User: What surface does this minibinder cover on its target, a DNA-binding transcriptional MerR regulator from Rhodococcus?

Target: MTRTSGISEPPGLYAISATAELSGFTIGTLRLYEQYGLITPTRTKGGARRYSDADLTRLGRITELIADGINLVGIRRVLELEESTAALRRDNRRLSEDNTQLRTERKASSS

Starting binder: MFSAILQLMLKQAEVRFRAARSSEEVREVAERFLDRLAAAREFGQDPEDVDEARRIVRRMARERMKKVLREERRRQ

This is the structural model for those sequences.
């Protein structure tokens, strides 16, 4: 068995070699995706790349978009739009909940 | 609840089974992903989650194989 078991990793973060082996992407492809801005791994104090759970989820979405025949520039734009839409939906939900709470508090204080 | 790496593997398997056009391709995809999932235990993945993910891959393979074999019979 020849995996990179000697590398200490925090939970939910993966070294580039582990990410490549588990995901089936080559190390070169992972670096290319970073260069194109599709994933943004963090760095250790020693400069080594670490891939998060969010990076792995994004790699899954990239897999789908490649299968749909979308090139890397297009994939980046789709990912950006999807993330912006998700953020706006969260903000809208939060504001709606806040408005409901404020209406309840205003009603409770008026007599 | 699957870890992000197991979710990635299942997503990739789904894409590859959808693209498989022959019984041999279906078997090759299944073997590849079952082997990768088995190895994932050595990368700290929960054994129960790995076993469940392997069951899902086997189900994908069976469903894809049905479609491919039906197509092969129609061509003969």
């Amino acid at each position: 068995m020849t995996r990179t078991s000697g590398i200490s990793e925090p939970p939910g973060l993966y070294a580039i070699s582990a990410t490549a082996e588990l995901s089936g992407f080559t190390i070169g492809t992972l670096r290319l995706y970073e260069q194109y801005g599709l994933i943004t791994p963090t760095r250790t104090k020693g400069g080594a790349r670490r891939y998060s759970d969010a990076d792995l989820t994004r790699l899954g979405r990239i897999t789908e978009l490649i299968a749909d025949g979308i090139n890397l520039v297009g994939i980046r734009r789709v990912l950006e739009l999807e993330e912006s839409t998700a953020a706006l939906r969260r903000d809208n939900r939060r504001l709606s909940e806040d408005n409901t709470q404020l209406r309840t508090e205003r009603k409770a204080s008026s007599s | 609840m699957f870890s992000a790496i197991l979710q990635l593997m299942l997503k990739q398997a789904e894409v590859r089974f959808r693209a498989a056009r022959s019984s041999e391709e279906v078997r090759e995809v299944a073997e590849r992903f079952l082997d990768r999932l088995a190895a994932a235990r050595e990368f700290g993945q929960d054994p129960e989650d790995v076993d469940e993910a392997r069951r899902i891959v086997r189900r994908m393979a069976r469903e894809r194989m049905k479609k491919v074999l039906r197509e092969e019979r129609r061509r003969q």

Reply: It covers a mostly helical patch where the target's Leu22, Leu56 and Leu59 lie among polar residues, including the acidic Glu21 and Glu64. Two binder helices rest against it. All structures and binding effects here are computed, with none measured.

User: Each round is compared with the baseline, the best design so far. What does the binder mutation R36W do?

Reply: Arg36, on the second helix, hydrogen-bonds to the backbone of target Leu22 and Ser23. With tryptophan there, the design ranks lower. No reliable binding pose emerges, probably because the rigid ring cannot reproduce arginine's hydrogen bonds.

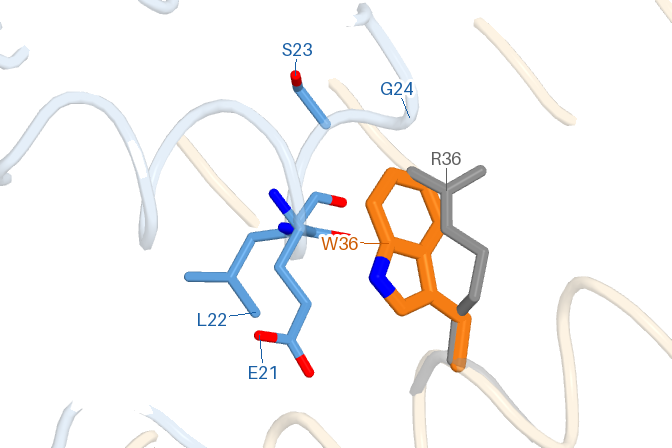
R36W overlaid on the baseline pose, with the old side chain gray, the new one orange, and target Glu21, Leu22, Ser23 and Gly24 blue. The close-ups each come from a single predicted structure, whose polar contacts are dashed; some don't hold up in repeat predictions, and the text doesn't count them.

User: What about I5V with Q12Y?

Reply: Both sit on the first helix. Ile5 touches target Leu22 and Leu56, while Gln12 meets target Thr63 and hydrogen-bonds to the Ser23 backbone. The pair is expected to reduce affinity. The binder's placement becomes uncertain; lost packing or a lost hydrogen bond could be responsible.

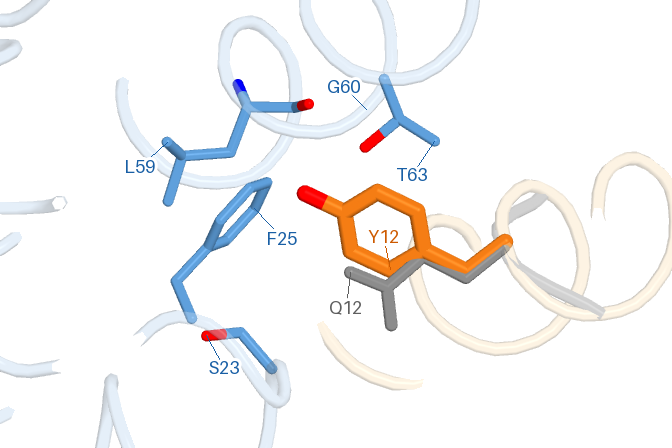
Q12Y overlaid on the baseline pose, near target Ser23, Phe25 and Thr63.

User: And L8F with M9F?

Reply: On the first helix, Leu8 lies against target Ser23 and Leu59, and Met9 against Leu22. This variant is expected to be a weaker binder. It has no dependable pose, perhaps because one or both rings crowd the interface.

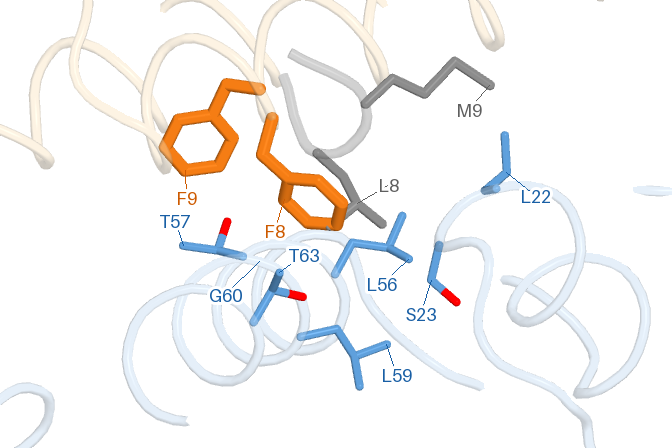
L8F and M9F beside target Leu22, Ser23, Leu56 and Leu59.

User: How does A4I fare?

Reply: Ala4, early in the first helix, nestles against target Asp53 and Leu56. Isoleucine ranks lower. The complex is no longer predicted with confidence, which suggests little room for a branched side chain.

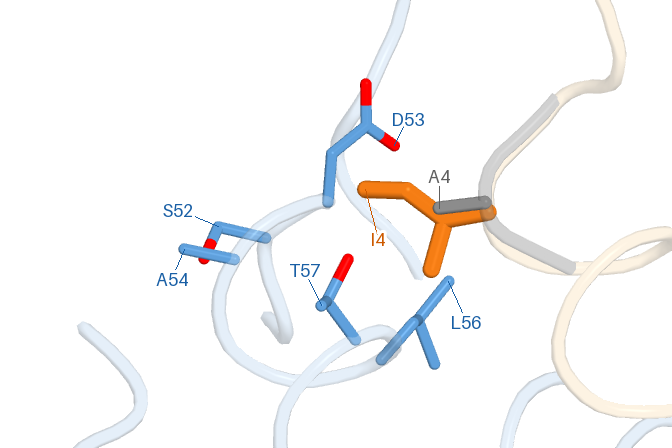
A4I overlaid on the baseline pose, near target Asp53, Leu56 and Thr57.

User: What happens with K11F?

Reply: Lys11, on the first helix, forms a salt bridge with target Glu64. The modelled interaction gets weaker. No clear pose remains, plausibly because phenylalanine has no charge to offer the glutamate.

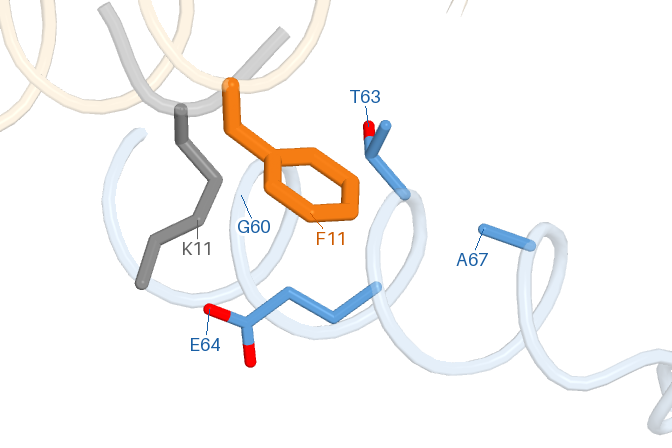
K11F beside target Gly60, Thr63, Glu64 and Ala67.

User: And A4M together with I5T?

Reply: Ala4 touches target Asp53 and Leu56, and Ile5 touches Leu22 and Leu56. These mutations are expected to reduce affinity. The pose is unsettled, and the effect of added bulk at position 4 cannot be separated from that of a smaller, more polar residue at 5.

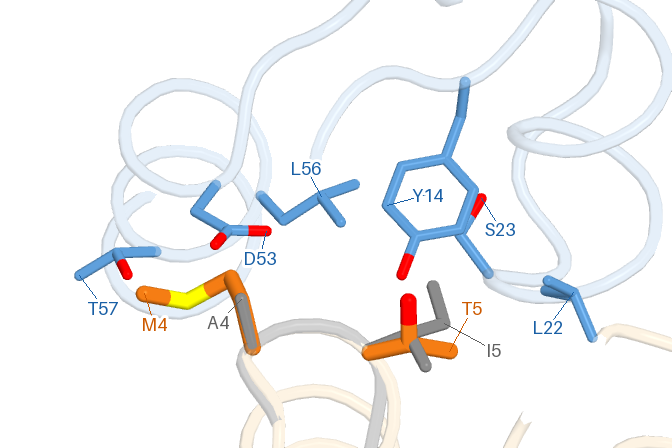
A4M and I5T overlaid on the baseline pose, near target Leu22, Asp53 and Leu56.

User: What about A39R with F43L?

Reply: On the second helix, Ala39 has no lasting target contact, while Phe43 rests on target Ala18, Glu21 and Leu22. The pair is expected to enhance affinity greatly and becomes part of the baseline. Arg39 forms a salt bridge with target Glu21, and Leu43 keeps the Leu22 contact. The new charge pair is a plausible cause, but neither mutation is tested alone.

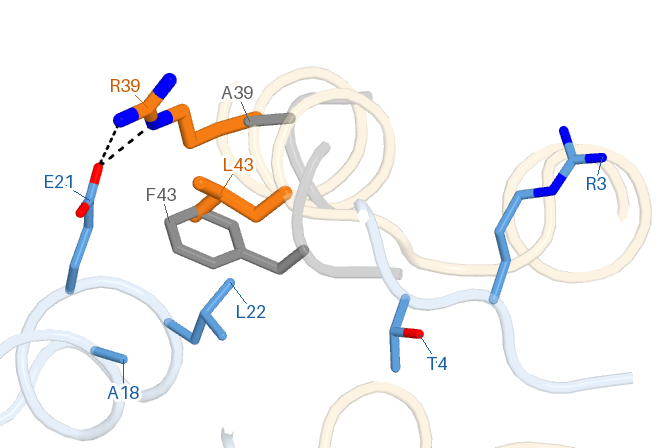
A39R and F43L beside target Ala18, Glu21 and Leu22.

User: From that baseline, what does L8P do?

Reply: Leu8 contacts target Ser23 and Leu59. With proline, the design ranks far lower. It cannot be placed reliably, likely because proline both shortens the side chain and lacks the backbone NH that helps hold a helix together.

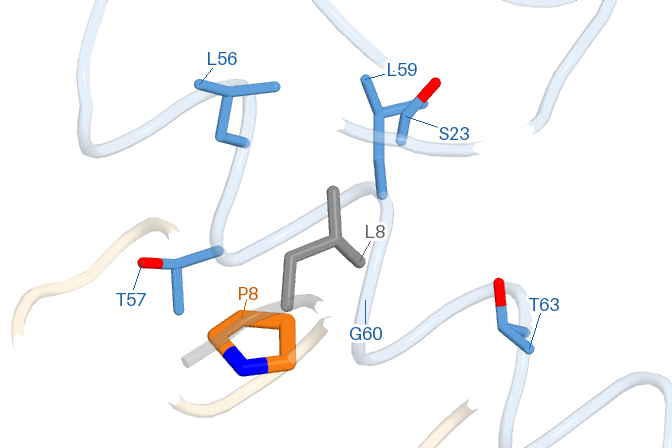
L8P beside target Ser23, Leu56 and Leu59.

User: And I5E?

Reply: In this baseline, Ile5 sits among target Tyr14, Leu22 and Leu56. The modelled interaction gets much weaker. No trustworthy pose appears, presumably because burying a charge among those side chains is costly.

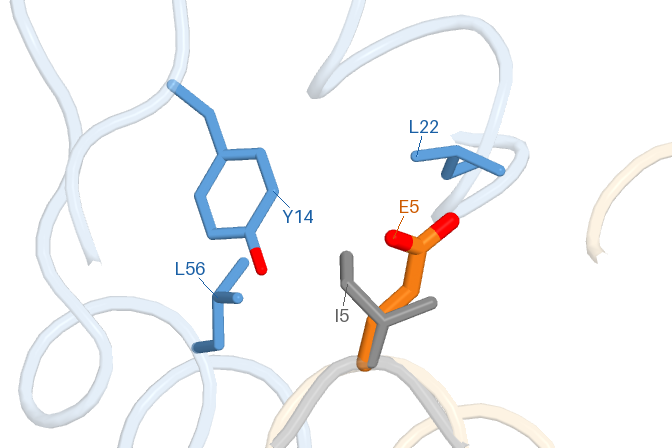
I5E overlaid on the baseline pose, near target Tyr14, Leu22 and Leu56.

User: How about A40K?

Reply: Ala40, on the second helix, only grazes target Leu22. The lysine variant is expected to be a far weaker binder. Its position on the target is uncertain; a long, charged side chain may fit poorly beside that leucine.

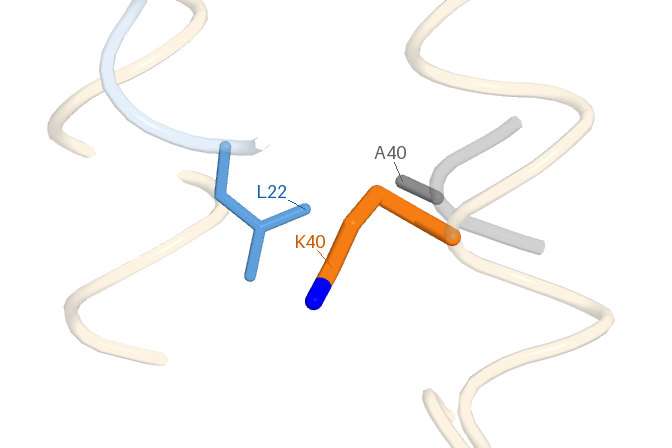
A40K beside target Leu22.

User: What does I5M do?

Reply: It replaces the isoleucine touching target Tyr14, Leu22 and Leu56. The modelled interaction gets stronger, and Met5 joins the baseline. It keeps all three partners. Elsewhere, binder Gln12 gains packing against target Ser23, and binder Arg39 and Ala40 against Leu22, although Arg36 loses its hydrogen bond to the Leu22 backbone. Flexible, nonpolar methionine may let the helices settle more snugly.

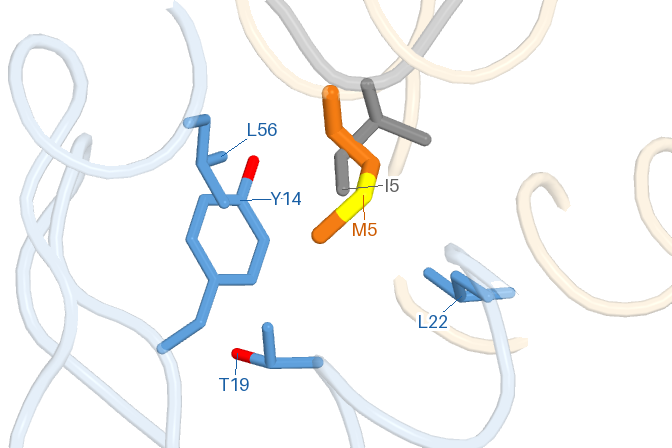
I5M beside target Tyr14, Thr19, Leu22 and Leu56.

User: And L6D?

Reply: Leu6, on the first helix, makes no consistent contact with the target. The mutation is expected to reduce affinity sharply. Asp6 makes none either, but binder Gln12 and Arg39 lose their packing against target Ser23 and Leu22 respectively, and the binder's loop residue Gln45 loses a hydrogen bond to target Tyr14. Direct contacts do not explain this; aspartate may destabilize the helix or the binder's fold.

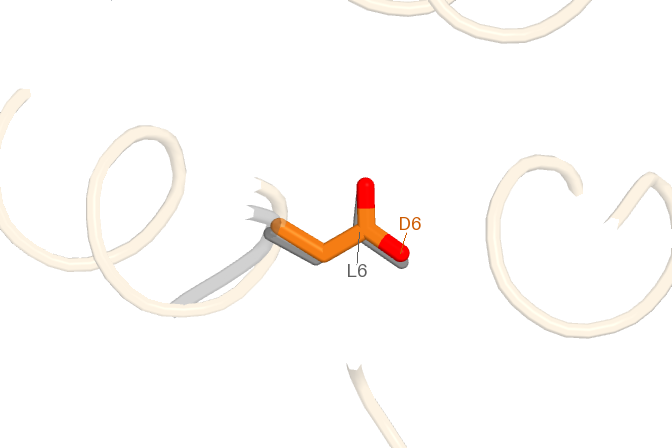
L6D, with no target residue close enough to be drawn.

User: What about M5R?

Reply: Met5 lies against target Tyr14, Leu22 and Leu56. Arginine ranks far lower. As with glutamate, no convincing pose is found, suggesting that this nonpolar site tolerates neither charge.

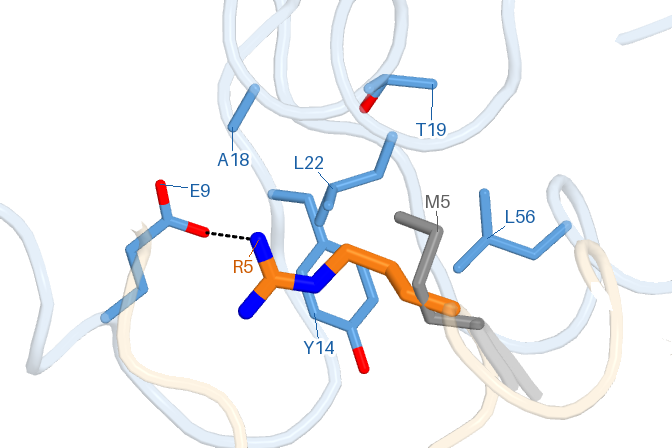
M5R beside target Tyr14, Leu22 and Leu56.

User: How do K11R and V15H fare together?

Reply: Lys11 touches target Gly60 and pairs with Glu64, while Val15, further along the first helix, contacts target Thr63 and Ala67. The variant is expected to be a weaker binder. Arg11 keeps the salt bridge but comes near target Arg61, and His15 retains only Thr63. Charge repulsion, lost packing or both could be responsible.

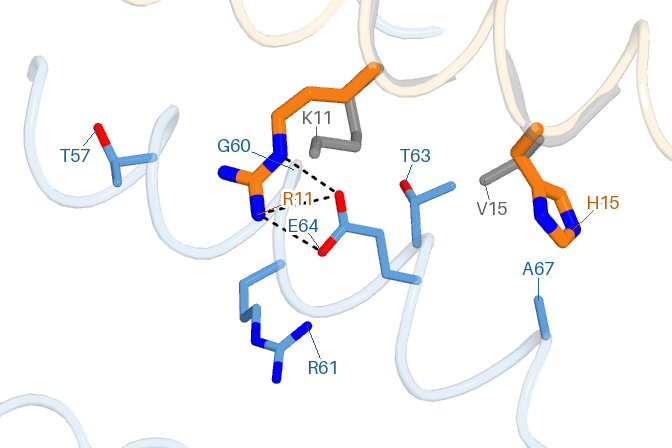
K11R and V15H beside target Arg61, Thr63, Glu64 and Ala67.

User: What does K11F do on the current baseline?

Reply: Lys11 still meets target Gly60 and Glu64. The modelled interaction gets much weaker. Phe11 leans on target Thr63 and Glu64 without a salt bridge, and binder Arg36 loses its hydrogen bond to the target's Ser23 backbone. Ring packing apparently cannot replace the charge pair.

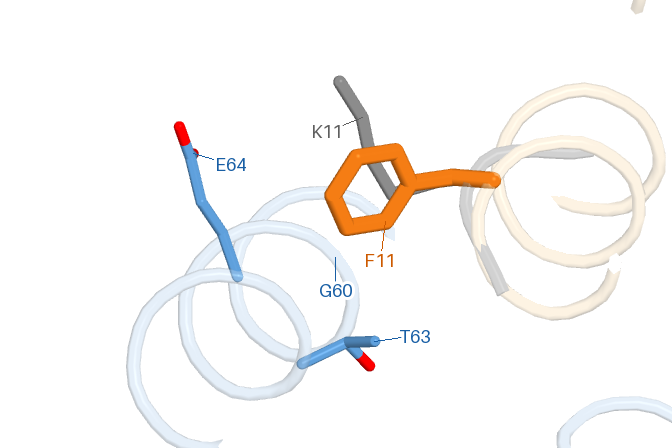
K11F beside target Gly60, Thr63 and Glu64.

User: And V15A with R32E?

Reply: Val15 touches target Thr63 and Ala67, while Arg32, on the second helix, has no stable target partner. The pair ranks lower. Ala15 only brushes those two residues, and Glu32 finds no partner. Binder Arg39 and Ala40 lose their packing against target Leu22, though Arg36 regains its Leu22 backbone bond and rests against Ser23. Thinner packing may be the cause, but the charge reversal could also matter.

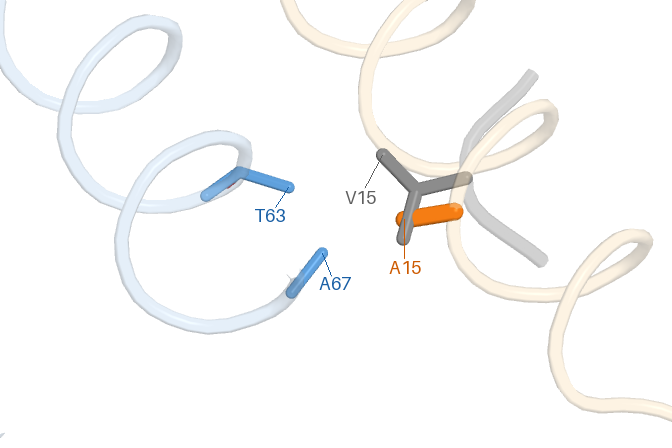
V15A beside target Thr63 and Ala67.

User: Which design ranks highest overall?

Reply: The one carrying I5M, A39R and F43L. Its interface is confidently predicted, and it is expected to be a far stronger binder than the start.

Final binder: MFSAMLQLMLKQAEVRFRAARSSEEVREVAERFLDRLARARELGQDPEDVDEARRIVRRMARERMKKVLREERRRQ

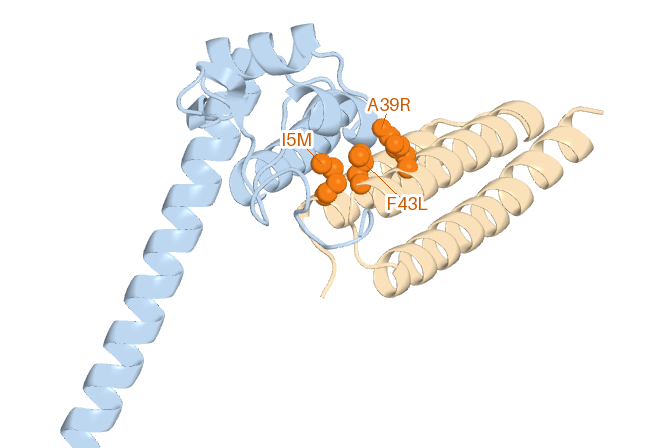
The final complex, with the target pale blue, the binder pale orange and side chains that differ from the start as orange spheres.

User: So what does this target want from a binder?

Reply: The predictions favor nonpolar cover over the target's leucines: a small Ala4 against Leu56, Met5 among Tyr14, Leu22 and Leu56, Leu8 against Leu56 and Leu59, and Met9, Ala40 and Leu43 around Leu22. Binder Val15 extends the packing to target Thr63 and Ala67.

Around that patch, they favor binder Lys11 opposite target Glu64, and binder Arg39, tested only alongside Leu43, opposite target Glu21. Binder Gln12 and Arg36 supply hydrogen bonds to the target's Ser23 backbone, and Gln45 to its Tyr14.

They disfavor charge at binder position 5, lysine at 40, extra bulk at 4, proline at 8, and aromatic rings in place of Lys11 or Arg36. They also favor leucine over aspartate at position 6, even though it has no steady contact with the target.